# A minibinder against an Fe-S metabolism associated domain

The surface covered by this binder lies on a bacterial Fe-S metabolism associated domain-containing protein. Its helices present a tryptophan, a tyrosine and a methionine, flanked by arginines, and a neighboring loop offers polar groups.

Target sequence: MELRPTPTDFLSRHHSSSAPLAQLVNQVQQAPNWQEKYRALMLGGKALAPLSPEWQTEDARVRGCESAAWLYHHGEQGKHYFIAGSEARIVTGLIALLLGACSGKTSDELAAFDAAAYFSALGLEGQLSPSRTNGVYALANRIKELSREDTP

Starting 64-residue minibinder: SEAARRATRRNIPALSRMIKELGPEFEPELERILSRDDITDRQKFYLLMDYYEYAYNERARQQQ

Structure prediction before any mutation:
């Protein structure tokens, strides 16, 4: 038996995180300069419930992210929910931004999601190291992959 | 690219200030990175971002 979050874990975390994630996205968008945006990202992981150590498994690891990051997916009633975290504080902040845009969305909404446009609109294009940029796009691609695999 | 160079020019001073704000114990490594003449400013910026993450976590642990 593999240890993973239950459907209830996904739904409760989505519900409890929705307002904090929206607040983080707005905070990053409204920050006046790179310094304040980066500080918001370093703290932004607090908008996510902590990733339980027992869920930090090799099977959930996101390939292409230099720091360890984990992503779980649940499809229910035509919508997609995610639980994720990382060992790196800045990556967890980037995950929080992604889940603010992607959690609770339909397959069509996720297919249309453009991670590069999203981060550019937040003022983050060119503002992250290559390692962090590659990691966040690996996470975004994995989100889209999992949403496509969840057919009826 | 020109956008990346502009970001580097603005961000190295900001990042240096952020590291100094965490505490004087982090300034020696900051100055070592800034003084290197064998790497580009872009490479310095990336090293400083990694160091800032380390220093931030170290400071947070010390405040326990």
């Amino acid at each position: 038996m593999e240890l993973r979050p239950t459907p209830t874990d996904f739904l409760s975390r989505h519900h409890s995180s929705s307002a904090p994630l929206a607040q983080l996205v707005n905070q990053v968008q409204q920050a006046p300069n790179w310094q304040e945006k980066y500080r918001a990202l370093m703290l932004g992981g607090k908008a996510l419930a902590p990733l339980s150590p027992e869920w930090q498994t090799e099977d959930a690891r996101v390939r292409g992210c230099e720091s360890a990051a984990w992503l779980y997916h649940h499809g229910e009633q035509g919508k997609h929910y995610f639980i994720a975290g990382s060992e790196a504080r800045i990556v967890t902040g980037l995950i929080a931004l992604l889940l603010g845009a992607c959690s609770g969305k339909t397959s069509d909404e996720l297919a249309a999601f453009d991670a590069a446009a999203y981060f550019s609109a937040l003022g983050l294009e060119g503002q992250l190291s290559p390692s962090r940029t590659n990691g966040v796009y690996a996470l975004a691609n994995r989100i889209k992959e999992l949403s496509r695999e969840d057919t009826p | 690219s020109e956008a990346a160079r502009r970001a580097t020019r603005r961000n190295i001073p900001a990042l240096s200030r952020m590291i100094k704000e965490l505490g004087p114990e982090f300034e020696p490594e900051l100055e070592r990175i800034l003084s290197r003449d064998d790497i580009t400013d872009r490479q310095k910026f990336y090293l400083l971002m990694d160091y800032y993450e380390y220093a931030y976590n170290e400071r947070a642990r010390q405040q326990q």

In binder helix 1, Asn11, Leu15 and Met18 gather around target Trp34, while Glu21 pairs with target Arg39. Binder helix 3 spans the target's Trp34, Tyr38, Met42 and Arg89, along with the loop around Leu128.

All structures and binding effects here are computed, and none has been measured. Every change is in the binder, and each variant is compared with the template, the best design up to that point.

## Around target Tyr38 and Met42

Is the Y52K variant predicted to gain or lose affinity compared with the template?

Result: It is predicted to lose a great deal. Binder Tyr52 rests against target Tyr38, and with lysine there no reliable complex emerges. A flexible, charged chain is probably a poor substitute for an aromatic ring.

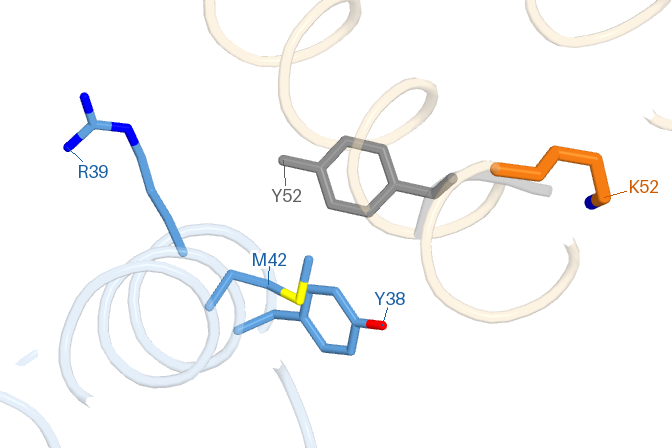
Y52K beside target Tyr38, Arg39 and Met42, with the old side chain gray, the new one orange and target residues blue. Throughout, dashed lines are the polar contacts of just the one model drawn; the text goes by what most predictions agree on, which may be fewer bonds.

A quick check on A14L, L15F and Y56N: predicted gain, loss or wash?

Result: A large loss, with no convincing placement. In the template, Ala14 grazes target Gln35, Leu15 meets target Trp34, and Tyr56 covers target Met42 and Arg89. Crowding in helix 1 or the missing ring in helix 3 could be responsible.

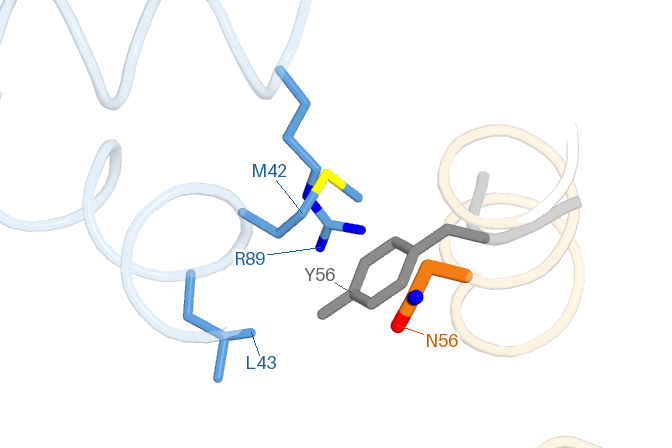
Y56N with target Met42, Leu43 and Arg89.

If we make M49Q, do we lose predicted affinity?

Result: No, we gain it, and this becomes the template. Like methionine, binder Gln49 touches target Trp34, Tyr38 and Leu128, but it also hydrogen-bonds to the backbone of target Gln127 and Ser129, while its own backbone bonds to Tyr38. An amide plausibly suits the loop's exposed peptide groups. Nearby, binder Asp50 gains a salt bridge to target Arg132, and binder Glu53 loses its bond to target Tyr38.

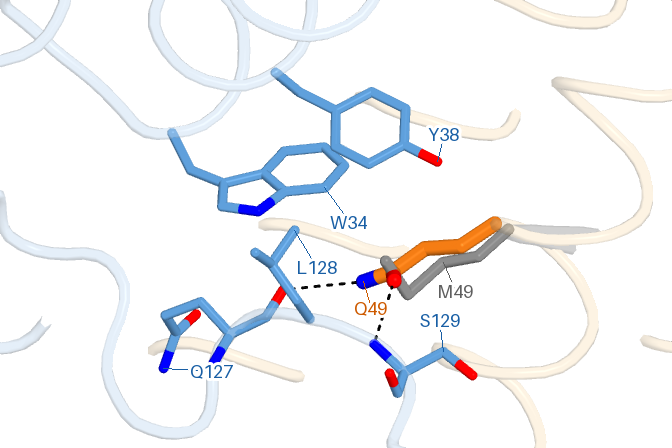
M49Q among target Trp34, Tyr38, Gln127, Leu128 and Ser129.

## Target Trp34 and the adjacent loop

What do A7E, L15A and F45W do to the modelled interaction?

Result: They loosen it severely, leaving the binding mode unresolved. The template's Leu15 and Phe45 both lean on target Trp34, and its Ala7 just reaches target Gln127. Shrinking one neighbor of the tryptophan while enlarging another may upset the fit in this template.

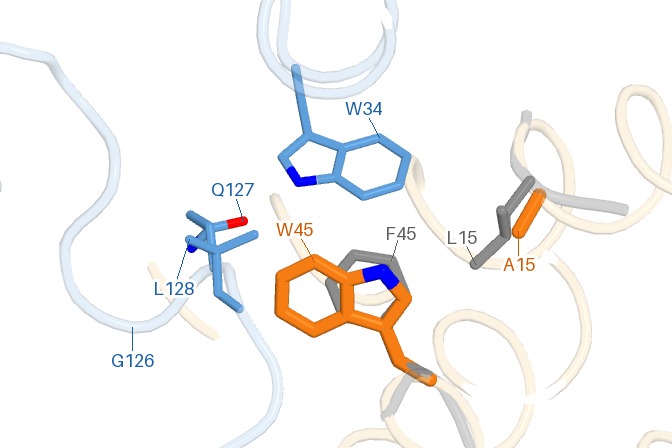
F45W and L15A overlaid on the earlier pose, near target Trp34, Gln127 and Leu128.

Is binding expected to be tighter or looser after D37T, F45W and A60V?

Result: Much looser, and no dependable complex forms. Binder Asp37 and Ala60 have no lasting target contact, whereas Phe45 lies against target Trp34 and Gln127. Suspicion falls on the larger ring, although it is not tested alone.

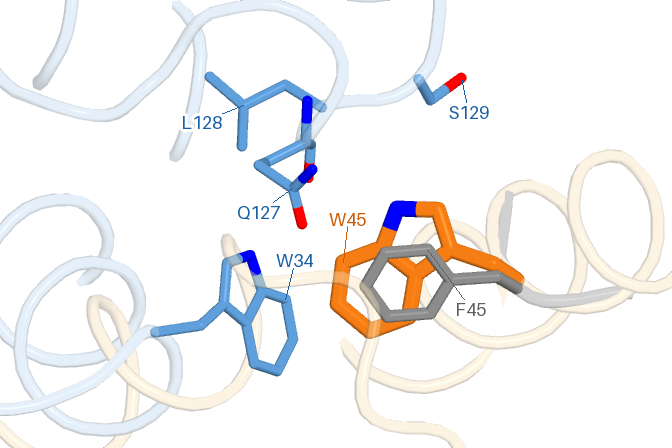
F45W overlaid on the earlier pose, with target Trp34, Gln127, Leu128 and Ser129.

Should S16A and F45W go forward as a pair?

Result: No; they are predicted to undermine binding badly. The binder again has no settled position. Since its Ser16 makes no steady contact, the likeliest reading is that this template struggles to fit tryptophan where Phe45 meets target Trp34 and Gln127.

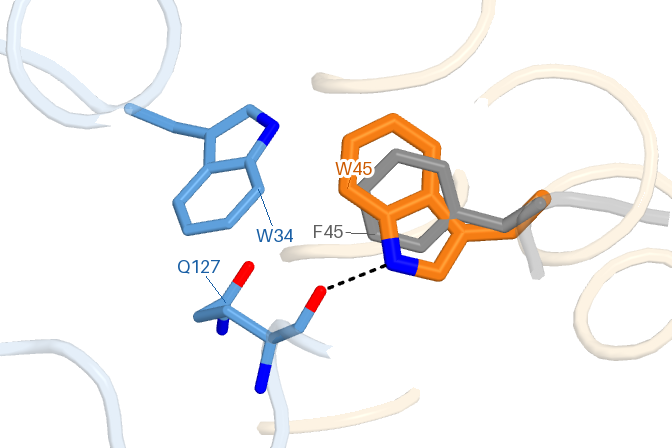
F45W next to target Trp34 and Gln127.

Does the variant with L15A and Y46F gain or lose computed affinity?

Result: It gains, and both changes are kept. Binder Ala15 still touches target Trp34, and binder Ala14 and Met18 now join it, suggesting that a smaller residue lets helix 1 settle closer. Binder Phe46 retains the tyrosine's contacts with target Leu128, Ser129 and Pro130, so the hydroxyl appears dispensable. Binder Asp50 trades its salt bridge for a hydrogen bond to target Ser129. Neither change can take sole credit.

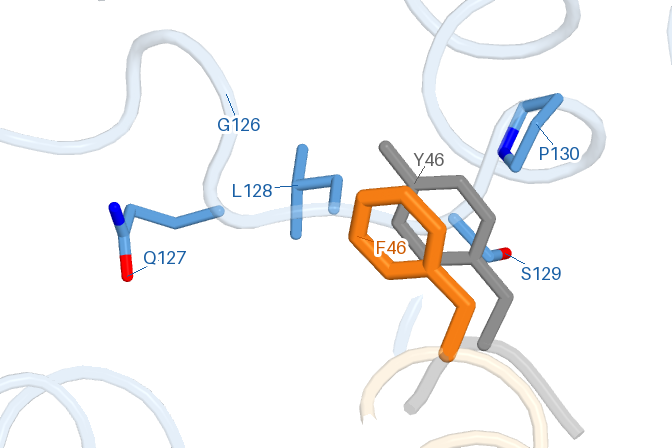
Y46F along the target stretch from Gly126 to Pro130.

Do N11L, Q49M and Y56F add up to a predicted gain, a loss or a wash?

Result: A large loss. Binder Leu11 stays on target Trp34 but lacks the asparagine's hydrogen bond to target Gln127. Binder Met49 gives up the bonds to the loop backbone and the contact with target Leu128. Binder Phe56 adds target Leu43 to its contacts, which apparently cannot offset the reduced hold on the loop.

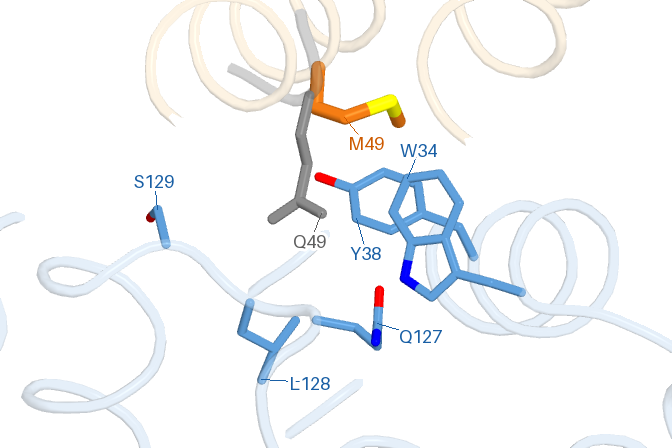
Q49M with target Trp34, Tyr38, Gln127, Leu128 and Ser129.

If we make F45W and A60V, is affinity expected to fall?

Result: Yes, steeply, with no trustworthy bound arrangement. Binder Phe45 sits against target Trp34, while binder Ala60 only skims target Arg89. Bulk at position 45 is again the more plausible cause.

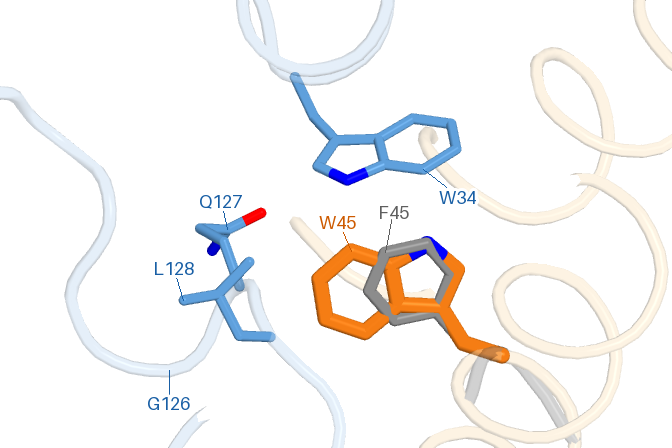
F45W overlaid on the earlier pose, beside target Trp34, Gly126, Gln127 and Leu128.

How do R17M and Q49H affect the predicted interaction?

Result: They loosen it greatly, and the binder cannot be placed with confidence. Its Arg17 hardly reaches target Gln35, but its Gln49 bonds to the backbone of target Gln127 and Ser129. A rigid histidine ring may not fit where the flexible glutamine does.

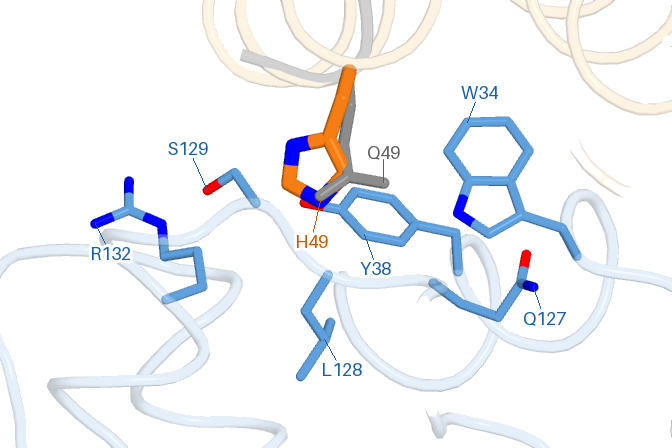
Q49H near target Trp34, Tyr38, Gln127, Ser129 and Arg132.

Tighter or looser modelled binding after A15L and Q49A?

Result: Far looser, with no clear binding mode. Alanine removes the amide that bonds to the target loop, and leucine restores bulk against target Trp34. The combination may both release the loop and hold helix 1 away, but the effects are not separated.

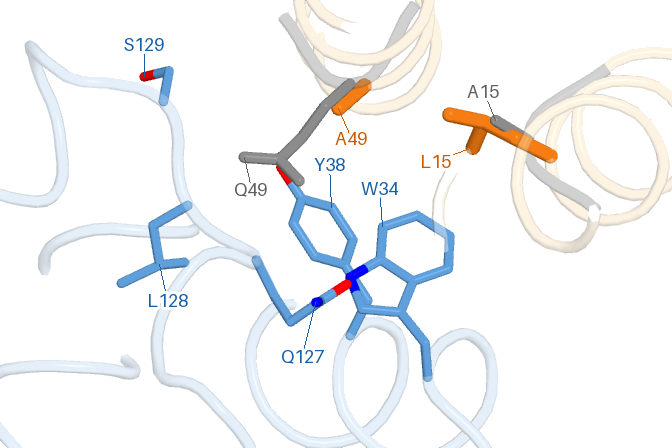
Q49A and A15L with target Trp34, Tyr38, Gln127, Leu128 and Ser129.

## Target Ser129 and the nearby arginines

Do A15L, F46D and N57D belong in an affinity-maturation round?

Result: No; computed binding suffers heavily. Binder Asp46 hydrogen-bonds to target Ser129 but abandons the ring's packing from Leu128 to Pro130, and binder Gln49 loses much of its contact. Binder Leu15 still meets target Trp34, and Asp57 turns a hydrogen bond with target Arg89 into a salt bridge. The new polar pairings seem a poor exchange for covering the loop.

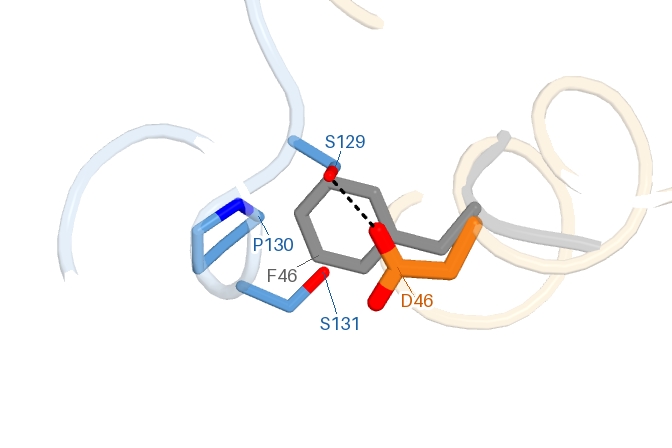
F46D by target Ser129, Pro130 and Ser131, with the old binder overlaid on the new pose.

Is a variant carrying F46N, D50A and E53K expected to gain or lose affinity?

Result: It is expected to lose heavily, and no credible complex appears. The binder gives up its ring on the loop, its bond to target Ser129, and the glutamate that pairs with target Arg132. Lysine may also be repelled by that arginine.

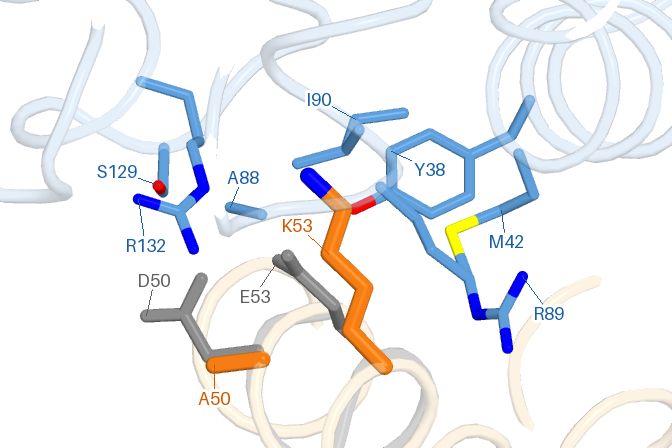
E53K and D50A overlaid on the earlier pose, near target Tyr38, Arg89, Ser129 and Arg132.

## The aromatic patch and its periphery

M18Y with D50T: gain, loss or wash in predicted affinity?

Result: A large loss. Binder Met18 spans target Trp34, Gln35 and Arg39, whereas Tyr18 meets target Gln35 and Glu36, hydrogen-bonding to the latter. Binder Ala14 and Ala15 also leave Trp34, and Thr50 drops the bond to target Ser129. Uncovering the tryptophan probably contributes.

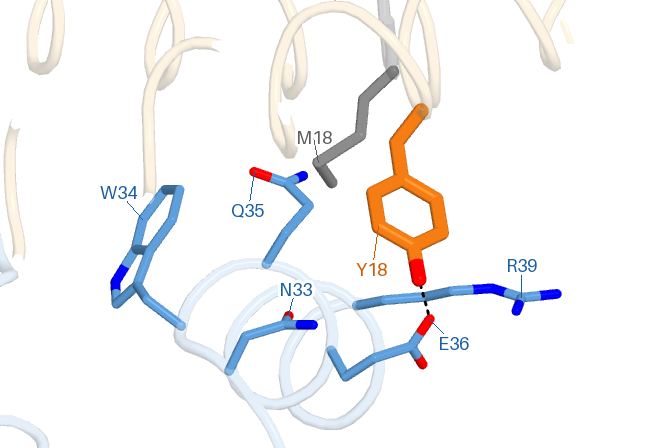
M18Y with target Trp34, Gln35, Glu36 and Arg39.

If we make F45Y and Y52F, do we lose modelled affinity?

Result: Yes, it falls sharply, and the binder's position becomes uncertain. One change adds a hydroxyl beside target Trp34, and the other removes one beside target Tyr38 and Met42. Both rings remain, and the template's contacts do not explain so large a drop.

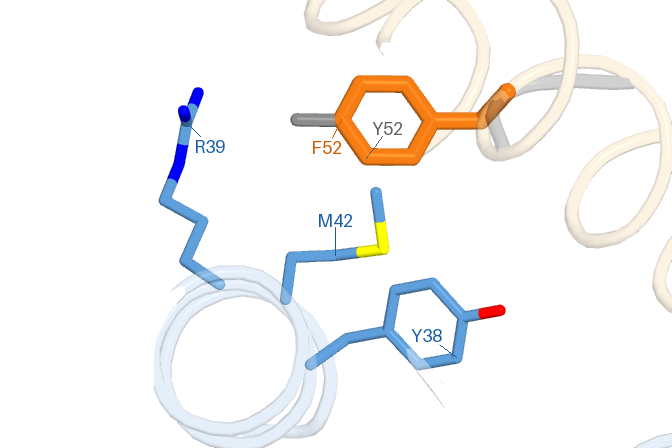
Y52F overlaid on the earlier pose, with target Tyr38, Arg39 and Met42.

What are A7E, P13R and F45W predicted to do to the interaction?

Result: They tighten it, giving a new template. Binder Trp45 keeps target Trp34 and adds target Gln127, which binder Glu7 brushes and binder Asn11 no longer bonds to. Binder Glu53 gains a bond to the backbone of target Arg89.

Binder Arg13, like the proline it replaces, has no lasting target contact, but removing a proline could reshape binder helix 1 and make room for the larger ring. The earlier A7E, L15A and F45W variant lacks only P13R and Y46F, so the surroundings evidently matter.

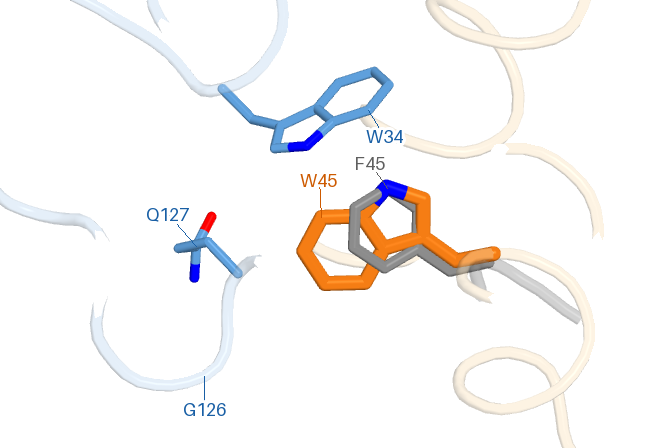
F45W against target Trp34, Gly126 and Gln127.

Is computed binding tighter or looser after A14L, A15M and R42L?

Result: Much looser, with no reliable placement. The template's Ala14 and Ala15 lie against target Trp34, and its Arg42 hydrogen-bonds to the backbone of target Gly126. Larger side chains may crowd the tryptophan, and leucine cannot supply the arginine's bond; either could account for the loss.

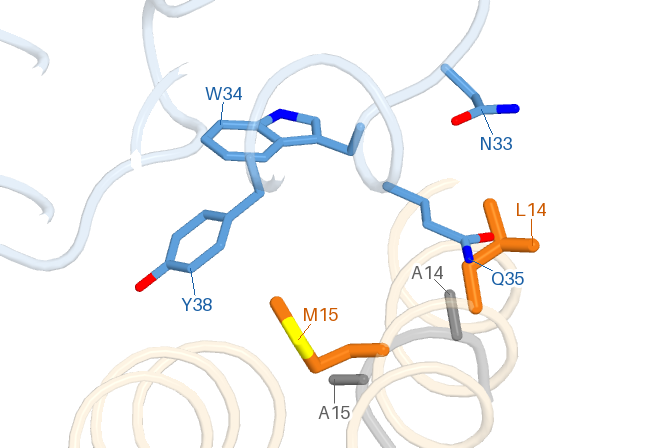
A14L and A15M near target Asn33, Trp34, Gln35 and Tyr38.

Should S16A and D37T go into an affinity-maturation round?

Result: They are optional; predicted binding seems unaffected, so the template stands. Neither binder position steadily engages the target before or after. This neutrality supports the inference that F45W drives the earlier losses in which these changes take part.

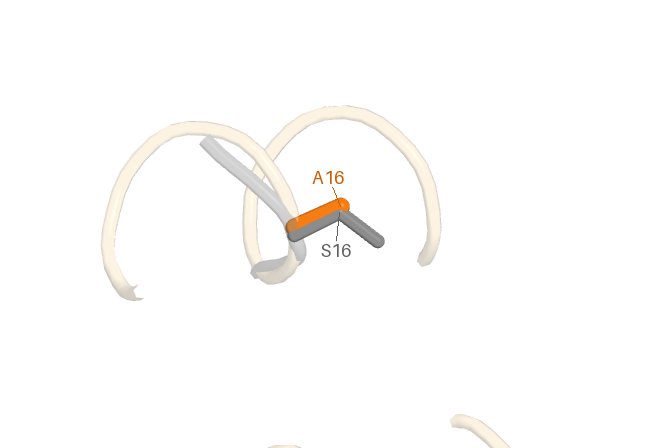
S16A, with no target residue near enough to draw.

Does the variant with D37T, Q49A and A60V gain or lose predicted affinity?

Result: It gains, and all three changes are kept. Binder Ala49 retains contacts with target Trp34 and Tyr38, including its backbone bond to Tyr38, but lets go of the loop. Binder Phe46 gains target Gln127, binder Thr37 makes no steady contact, and binder Val60 only skims target Arg89, as alanine does.

The contacts do not readily explain the gain. Unlike the earlier Q49A variant, this one has Ala15 and Trp45, among other differences, which may make the glutamine dispensable.

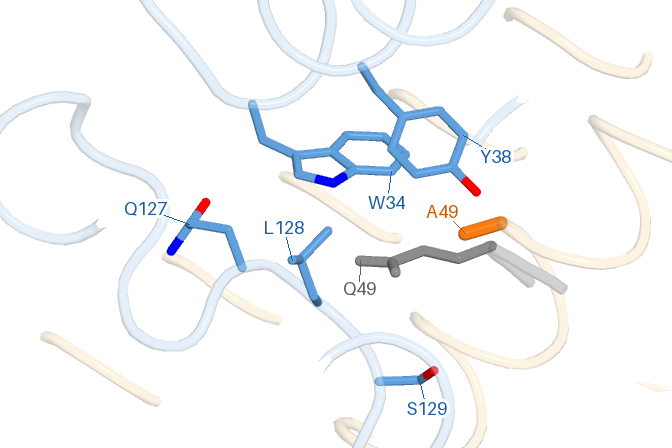
Q49A with target Trp34, Tyr38, Gln127, Leu128 and Ser129.

## The whole interface

That last variant is the best overall and is predicted to bind far better than the starting design. Relative to the start, it carries A7E, P13R, L15A, D37T, F45W, Y46F, M49A and A60V.

Final sequence: SEAARRETRRNIRAASRMIKELGPEFEPELERILSRTDITDRQKWFLLADYYEYAYNERVRQQQ

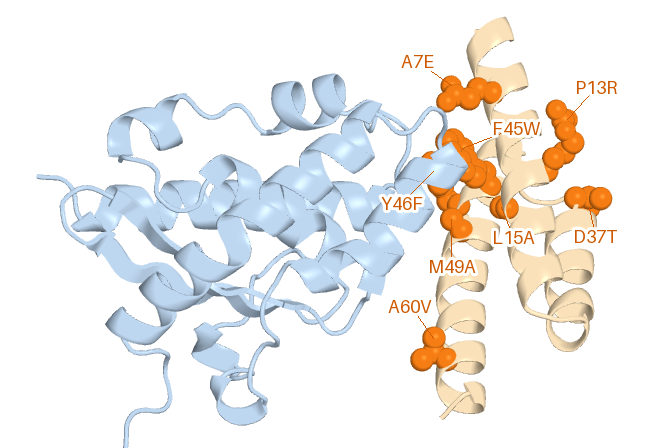
The final complex, with the target pale blue, the binder pale orange and side chains that differ from the start as orange spheres.

The predictions favor a binder that closely surrounds target Trp34, with small residues at positions 14 and 15, Asn11 and Met18 on either side, and a ring at 45. Tryptophan succeeds there only in designs that also carry Glu7, Arg13, Ala15 and Phe46. Position 49 likewise depends on its setting: glutamine improves on methionine, while alanine works in the final combination.

They also favor binder Phe46 over the target loop, and binder Tyr52 and Tyr56 across target Tyr38, Met42 and Arg89. At the rim, binder Glu21 and Glu53 pair with target Arg39 and Arg132, while binder Glu7, Arg42 and Asn57 supply hydrogen bonds.

The changes to avoid, judged mostly from combinations, are bulk at binder positions 14 and 15, tyrosine at 18, a positive charge at 53, and charged or small polar replacements for the rings at 46, 52 and 56.